An arginine on the target, UPF0122 protein SAMN04515656_102197 from Eubacterium, marked one end of the binding site, where it met both charged and hydrophobic side chains of a 75-residue helical minibinder. The structures and binding effects described here came from a prediction model, so they are plausible guesses rather than measurements.

Target sequence: MEEKVLEQLRFDFYGELLSERQKTILDYYYNDDYSLAEIGDILGITRQGIHDAYKRAKGLMADYEEKLGLVARYTKSRGLLTDITDEISKLLGDERISKNPEVLSEMTRLKEDIEEVIEGF

Starting binder: PSPQELAEKFLEVFELLAEIFKDDPDQVKRIDDIVKKFREAQELMASIDPNVDEETVEKLFERAEELIEVLEENQ

Folding the sequences together gives this model.
């Protein structure tokens, strides 16, 4: 589960650097949740051929991440924003804020904006 | 919102929080920690997206840090 999520993120960042065939295979795999066998059947590729293409594409994306670190920076930024929303939620419980409707509204709106950014990740 | 729009909204709320909690040094410290985390998050995203104007975002946070420094000196 966690490893497949990280692989999906690598595909999001590096998929445009792959061949069109590799992109199609990984799009089916990560975004449509097909098995490799099903993808091979759809595309008319042998089971060994689809497995080799998948493995090569994963290796290329891992090499790009080792050199560029885009997934690591994205993941850290998302984690920092998540921590901030947790801290804002704690502040929303302070009576000096919860009893001030305008400040409560502005802070709630900010939290929602940050959560929208997190979801867009 | 764009990274710049989010930073501007964050700093408007931060100024309200600084005024509310100016006499509460524990909460001022918590707010300072939030500002630093938000700045780091924006810097990381700017390093990924070459179209983000890092100087504009940095100037906004320099103003926030100056306000925090004044508040901490008055504690």
């Amino acid at each position: 589960m966690e490893e497949k999520v990280l692989e999906q993120l690598r595909f999001d960042f590096y998929g445009e650097l792959l061949s069109e065939r590799q992109k199609t295979i990984l799009d089916y795999y990560y975004n449509d949740d097909y098995s490799l066998a099903e993808i091979g059947d759809i595309l008319g590729i042998t089971r060994q051929g689809i497995h080799d293409a998948y493995k090569r594409a994963k290796g290329l994306m891992a090499d790009y991440e080792e050199k560029l670190g885009l997934v690591a920076r994205y993941t850290k930024s998302r984690g920092l924003l998540t921590d901030i929303t947790d801290e804002i939620s704690k502040l929303l419980g302070d009576e000096r804020i919860s009893k001030n409707p305008e400040v409560l509204s502005e802070m709630t709106r900010l939290k929602e904006d940050i959560e929208e950014v997190i979801e867009g990740f | 919102p764009s990274p710049q729009e989010l930073a501007e909204k964050f700093l408007e709320v931060f100024e309200l929080l600084a005024e509310i909690f100016k006499d509460d040094p524990d909460q001022v410290k918590r707010i300072d920690d939030i500002v630093k985390k938000f700045r780091e998050a924006q810097e990381l995203m700017a390093s990924i997206d070459p179209n983000v104007d890092e100087e504009t975002v940095e100037k906004l946070f320099e103003r926030a840090e100056e306000l925090i420094e004044v508040l901490e000196e008055n504690q």

That arginine, target Arg96, formed a salt bridge with binder Asp24 and lay against binder Ile20 and Phe21. The binder's first helix ran along the target from Val103 to Ile114, while its second followed the stretch from Leu70 to Asp94. The starting binder served as the best design so far until a variant outranked it.

## P1T/K9A/L44F

The P1T/K9A/L44F variant's predicted grip on the target was looser than the starting binder's. Thr1 only grazed target Asp113 and Val117, where proline had packed, and Ala9 gave up the salt bridge to Asp113. Phe44 exchanged target Lys76 for Tyr74, and nearby binder Ala41 lost its backbone hydrogen bond to target Ser77. Any of these changes could have contributed.

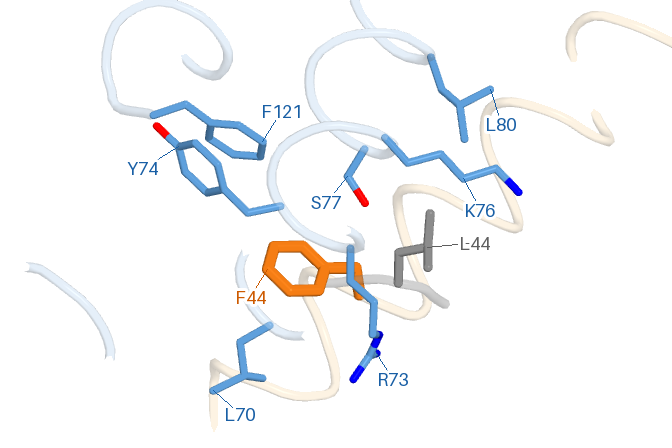
L44F beside target Arg73, Tyr74, Lys76 and Ser77, with the old side chain gray, the new one orange and target residues blue. Each close-up shows one of several predicted models, with close polar atoms joined by dashes; the text follows the consensus of the predictions, so the two can differ.

## L17V/D24K

For the binder carrying L17V/D24K, the modelled association was on par with the starting design, which stayed in place. The shorter Val17 kept target Met107 but no longer reached Ile97. Lys24 still lay against target Arg96, although a like charge now replaced the salt bridge. New packing elsewhere, on target Met107 and Lys90, may have offset these losses.

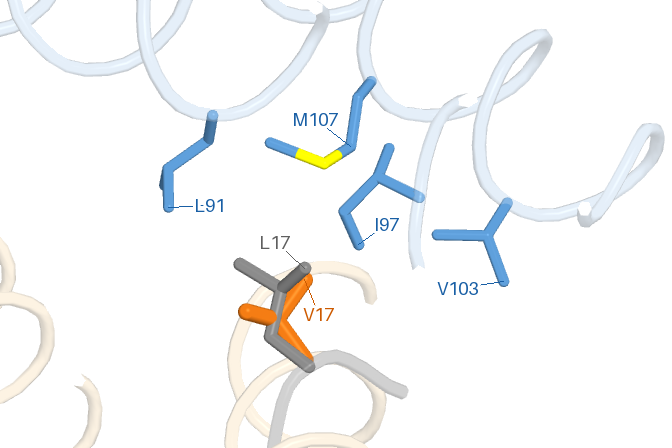
L17V among target Leu91, Ile97, Val103 and Met107.

## I31A/L44F

For binding to the target, I31A/L44F was predicted to be strongly detrimental. Phe44 again traded target Lys76 for Tyr74, and the backbone hydrogen bond to Ser77 again disappeared. Binder position 31 had no stable target contact before or after, so any cost of shrinking it was probably indirect, perhaps through poorer support for the second helix.

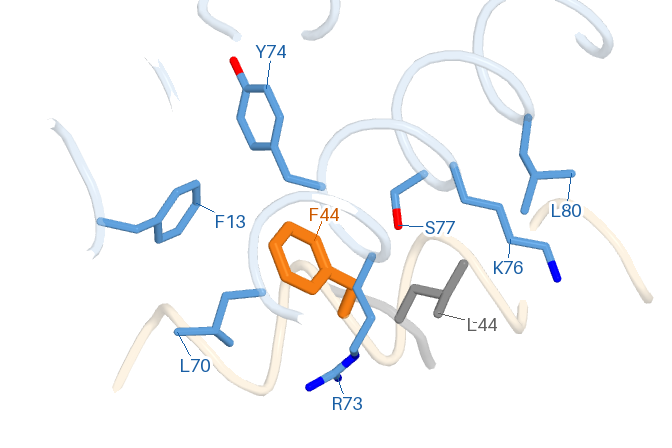
L44F with target Leu70, Arg73, Tyr74, Lys76 and Ser77.

## L6Y/K9Y/I20D

With L6Y/K9Y/I20D, computed binding deteriorated sharply. Neither tyrosine held on to the target, whereas Leu6 had packed against target Asp113 and Ile114 and Lys9 had paired with Asp113. Asp20 merely brushed target Arg96 and left Val103. Binder Val13 lost its contacts too, suggesting that much of the first helix had pulled away.

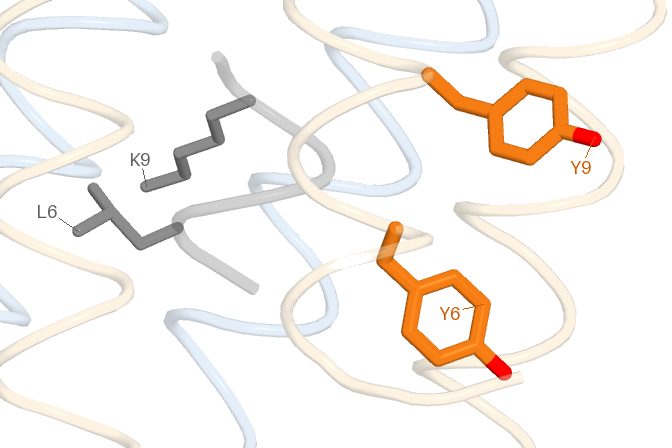
L6Y and K9Y, with the old binder laid onto the new pose and no target residue close enough to draw.

## F21E/E40K

The F21E/E40K variant's predicted grip was far looser than before, and its position on the target was too uncertain to read new contacts. Binder Phe21 had rested on target Asp94, Arg96 and Ile97, and binder Glu40 had paired with target Lys76. Replacing a packed ring with a carboxylate and reversing a paired charge could each have been costly.

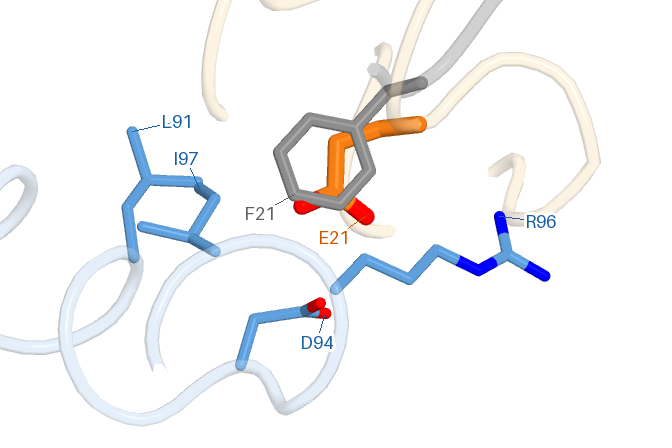
F21E with target Leu91, Asp94, Arg96 and Ile97.

## V13I/E40Y/M45V

For the binder carrying V13I/E40Y/M45V, the modelled association was heavily disfavored relative to the starting design. Ile13 lost valine's contacts with target Glu106 and Leu110. Tyr40 lay against target Lys76 and Leu80 but could not form the salt bridge, while the short Val45 lost target Phe121 and scarcely reached Ser77. With losses on both helices, no single mutation could be blamed.

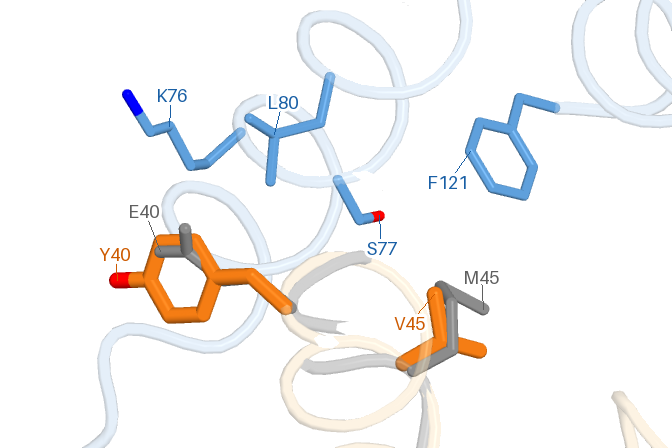
E40Y and M45V near target Lys76, Ser77, Leu80 and Phe121.

## P1M/M45R

P1M/M45R was beneficial for predicted binding, and both mutations were carried forward in the new best design so far. Met1 retained target Asp113 but not Val117, which Arg45 now contacted in place of methionine's partners, target Ser77 and Phe121. Arginine's long aliphatic stem can cover a hydrophobic surface while its charge stays solvated, but these contacts did not clearly explain the gain.

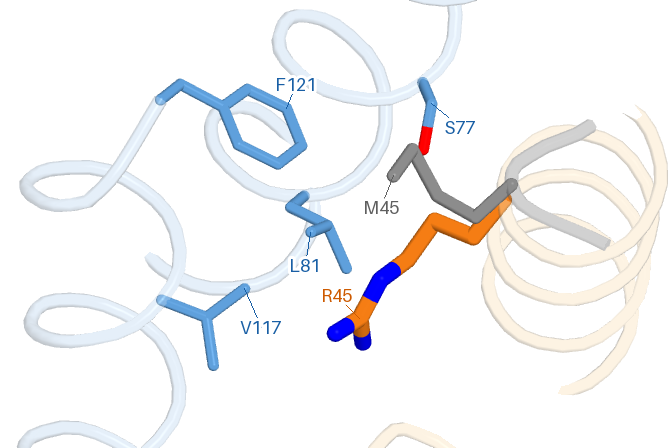
M45R with target Ser77, Leu81, Val117 and Phe121.

## K9A/F21Y

Computed binding held steady with K9A/F21Y, and neither mutation was kept. Ala9 again forfeited the salt bridge to target Asp113. Tyr21 preserved the ring's contacts, added target Leu91 and hydrogen-bonded to Asp94, which lost its bond to binder Gln27. Gains and losses may have cancelled, or each may have been small.

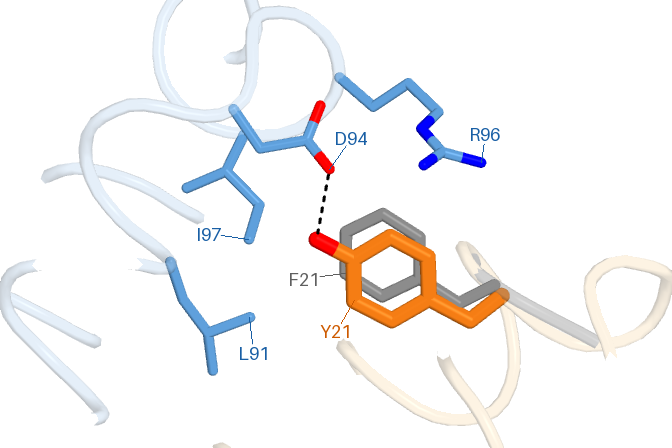
F21Y beside target Leu91, Asp94, Arg96 and Ile97.

## M1L/L44M

The M1L/L44M variant's predicted grip was looser than that of the best design so far. Leu1 touched target Asp113 as methionine had. Met44 kept target Lys76 and Ser77 but lost Arg73, which also lost its backbone hydrogen bond with binder Ser47. This suggested that leucine's branched shape suited position 44, although that position was never changed alone.

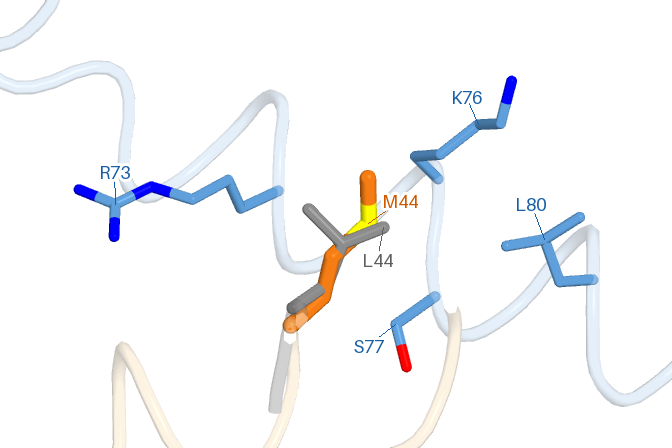
L44M with target Arg73, Lys76, Ser77 and Leu80.

## L16H/I20T/Q27I

For the binder carrying L16H/I20T/Q27I, the modelled association was favored over the best design so far, and all three mutations joined P1M/M45R. His16 left target Val103 to lie against Glu102 and hydrogen-bond to Glu106, a sensible match for that acidic patch. The smaller Thr20 only skimmed target Asn100 and Val103, while binder Leu17 and Phe21 gained contact with Val103. Ile27 replaced a hydrogen bond to target Asp94 with packing against Arg96. The credit could not be divided among the three.

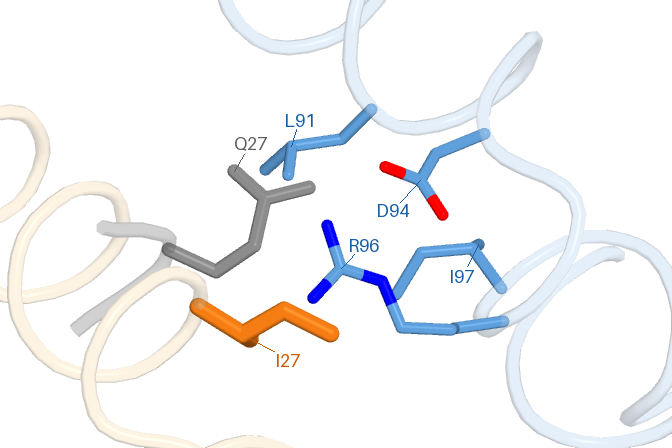
Q27I near target Leu91, Asp94, Arg96 and Ile97.

## F21Y/I31F

For binding to the target, F21Y/I31F was predicted to be detrimental. Tyr21 kept target Arg96, Ile97 and Val103 and added a hydrogen bond to the Arg96 backbone. Phe31 reached target Leu91, where isoleucine had made no lasting contact. However, binder Phe14 lost target Ile88 and binder Lys37 lost target Asp83, so the added bulk may have disturbed neighboring packing.

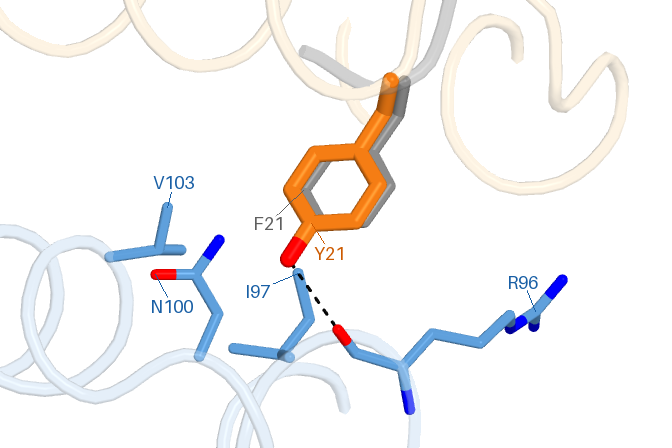
F21Y with target Arg96, Ile97, Asn100 and Val103.

## I31F/E65D

With I31F/E65D, computed binding deteriorated. Phe31 contacted target Leu91 and Met107, but the same contacts with Ile88 and Asp83 vanished. Position 65, on the binder's third helix, stayed off the interface with either side chain. The repeated pattern made Phe31 the likelier cause.

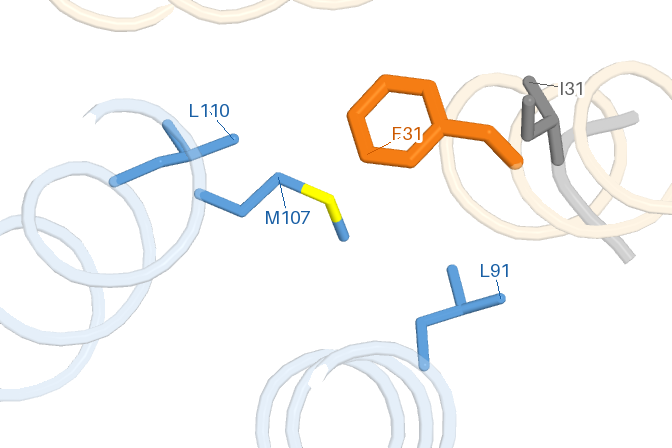
I31F beside target Leu91, Met107 and Leu110.

## M1L/F21Y

The M1L/F21Y variant's predicted grip was no tighter or looser than before, so the best design so far stood. Leu1 kept target Asp113, and Tyr21 again bonded to the backbone of target Arg96, with no evident benefit. Tolerance of this pair strengthened the suspicion that L44M and I31F had caused the earlier setbacks.

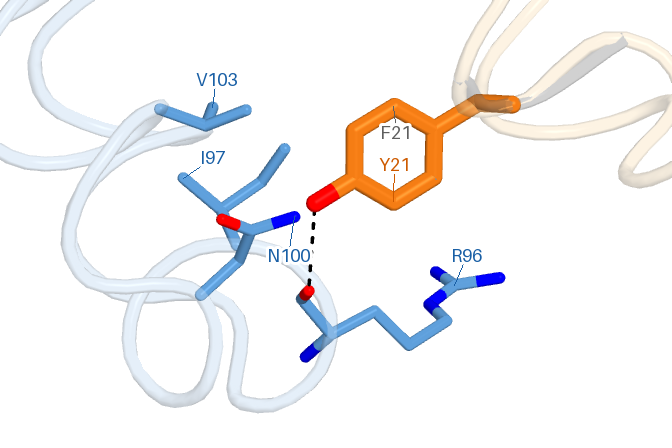
F21Y among target Arg96, Ile97, Asn100 and Val103.

## F10L/D24Q

For the binder carrying F10L/D24Q, the modelled association matched the best design so far, and the pair was not adopted. Leu10 covered target Leu110 as phenylalanine had, and Gln24 substituted a hydrogen bond for the salt bridge to target Arg96. Binder Arg30 lost both an attraction to target Asp94 and a repulsion from Arg96, which may have balanced out.

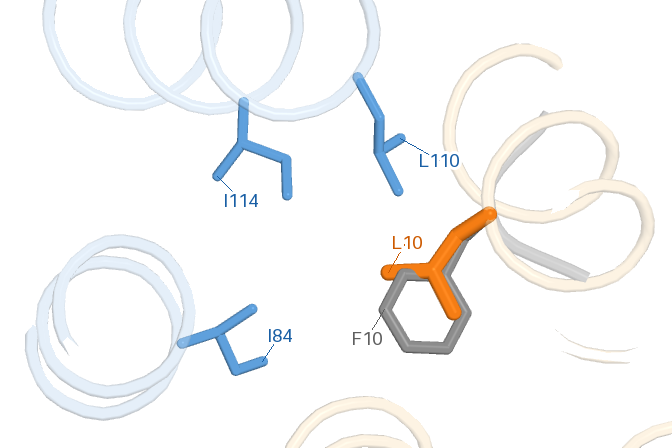
F10L with target Ile84, Leu110 and Ile114.

## F14E/I34F/R45Y

F14E/I34F/R45Y was severely detrimental to predicted binding, and no reliable arrangement of the complex emerged. Previously, Phe14 had packed against target Ile88 and Leu110, Ile34 against target Ile84 and Glu87, and Arg45 by then against target Phe121. Burying a charge at position 14 was a plausible cause, though either new ring could also have crowded the interface.

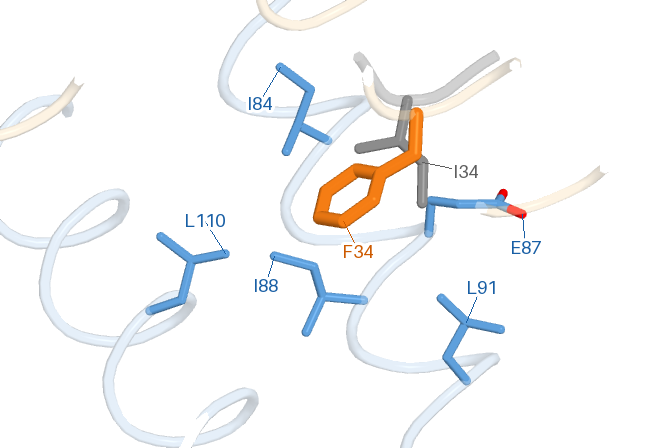
I34F near target Ile84, Glu87, Ile88, Leu91 and Leu110.

## F10W/I27V/F38I

With F10W/I27V/F38I, computed binding fell steeply, and the binder could not be placed with confidence. Phe10 had contacted target Leu110, Ile27 target Arg96, and Phe38 target Leu81 and Ile84. All three replacements were hydrophobic, so a mismatch of size or shape seemed likely, but there were no dependable new contacts to confirm it.

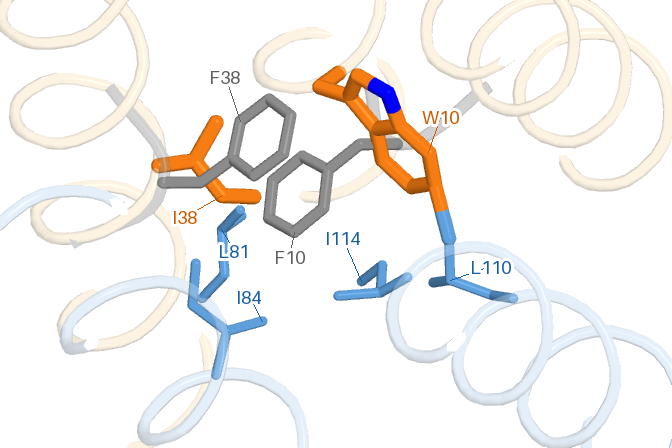
F10W and F38I with target Leu81, Ile84, Leu110 and Ile114.

## What the predictions favored

The best design overall carried P1M/L16H/I20T/Q27I/M45R. It was predicted to bind better than the starting binder, with a confidently modelled interface.

Final binder: MSPQELAEKFLEVFEHLAETFKDDPDIVKRIDDIVKKFREAQELRASIDPNVDEETVEKLFERAEELIEVLEENQ

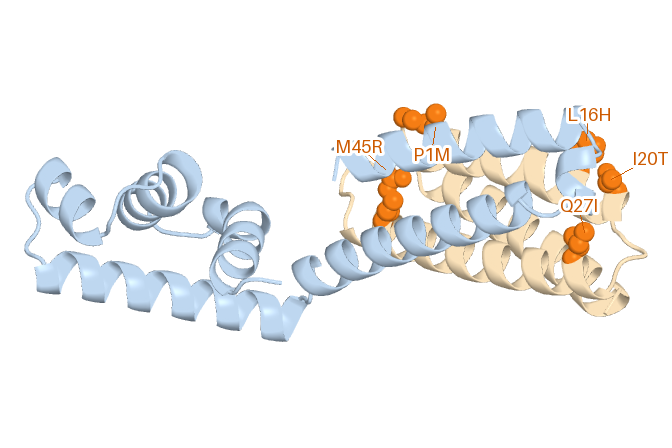
The whole final complex, with the target pale blue, the binder pale orange and side chains that differ from the start as orange spheres.

The predictions favored a closely fitted hydrophobic face across two binder helices. On the first, Leu6, Phe10, Val13, Phe14 and Leu17 covered target Ile88, Val103, Met107, Leu110 and Ile114, with leucine also tolerated at position 10. On the second, Ile34, Phe38, Ala41, Leu44 and Ile48 followed the target from Glu87 to Leu70. Position 21 accepted phenylalanine or tyrosine against target Arg96 and Ile97.

Around that face, the favored combination placed histidine at 16 beside the target's glutamates, threonine at 20, isoleucine at 27 against target Arg96, and long side chains at 1 and 45, though none was tested alone. The salt bridges from binder Lys9 and Asp24 appeared dispensable in some combinations.

The predictions disfavored variants that replaced Leu44 or Glu40, shrank or enlarged Ile31, put acidic residues at binder positions 14, 20 or 21, or introduced bulkier rings at 6, 10 or 34. Each warning came from combined mutations, but together they suggested that preserving the existing fit mattered more than adding a contact.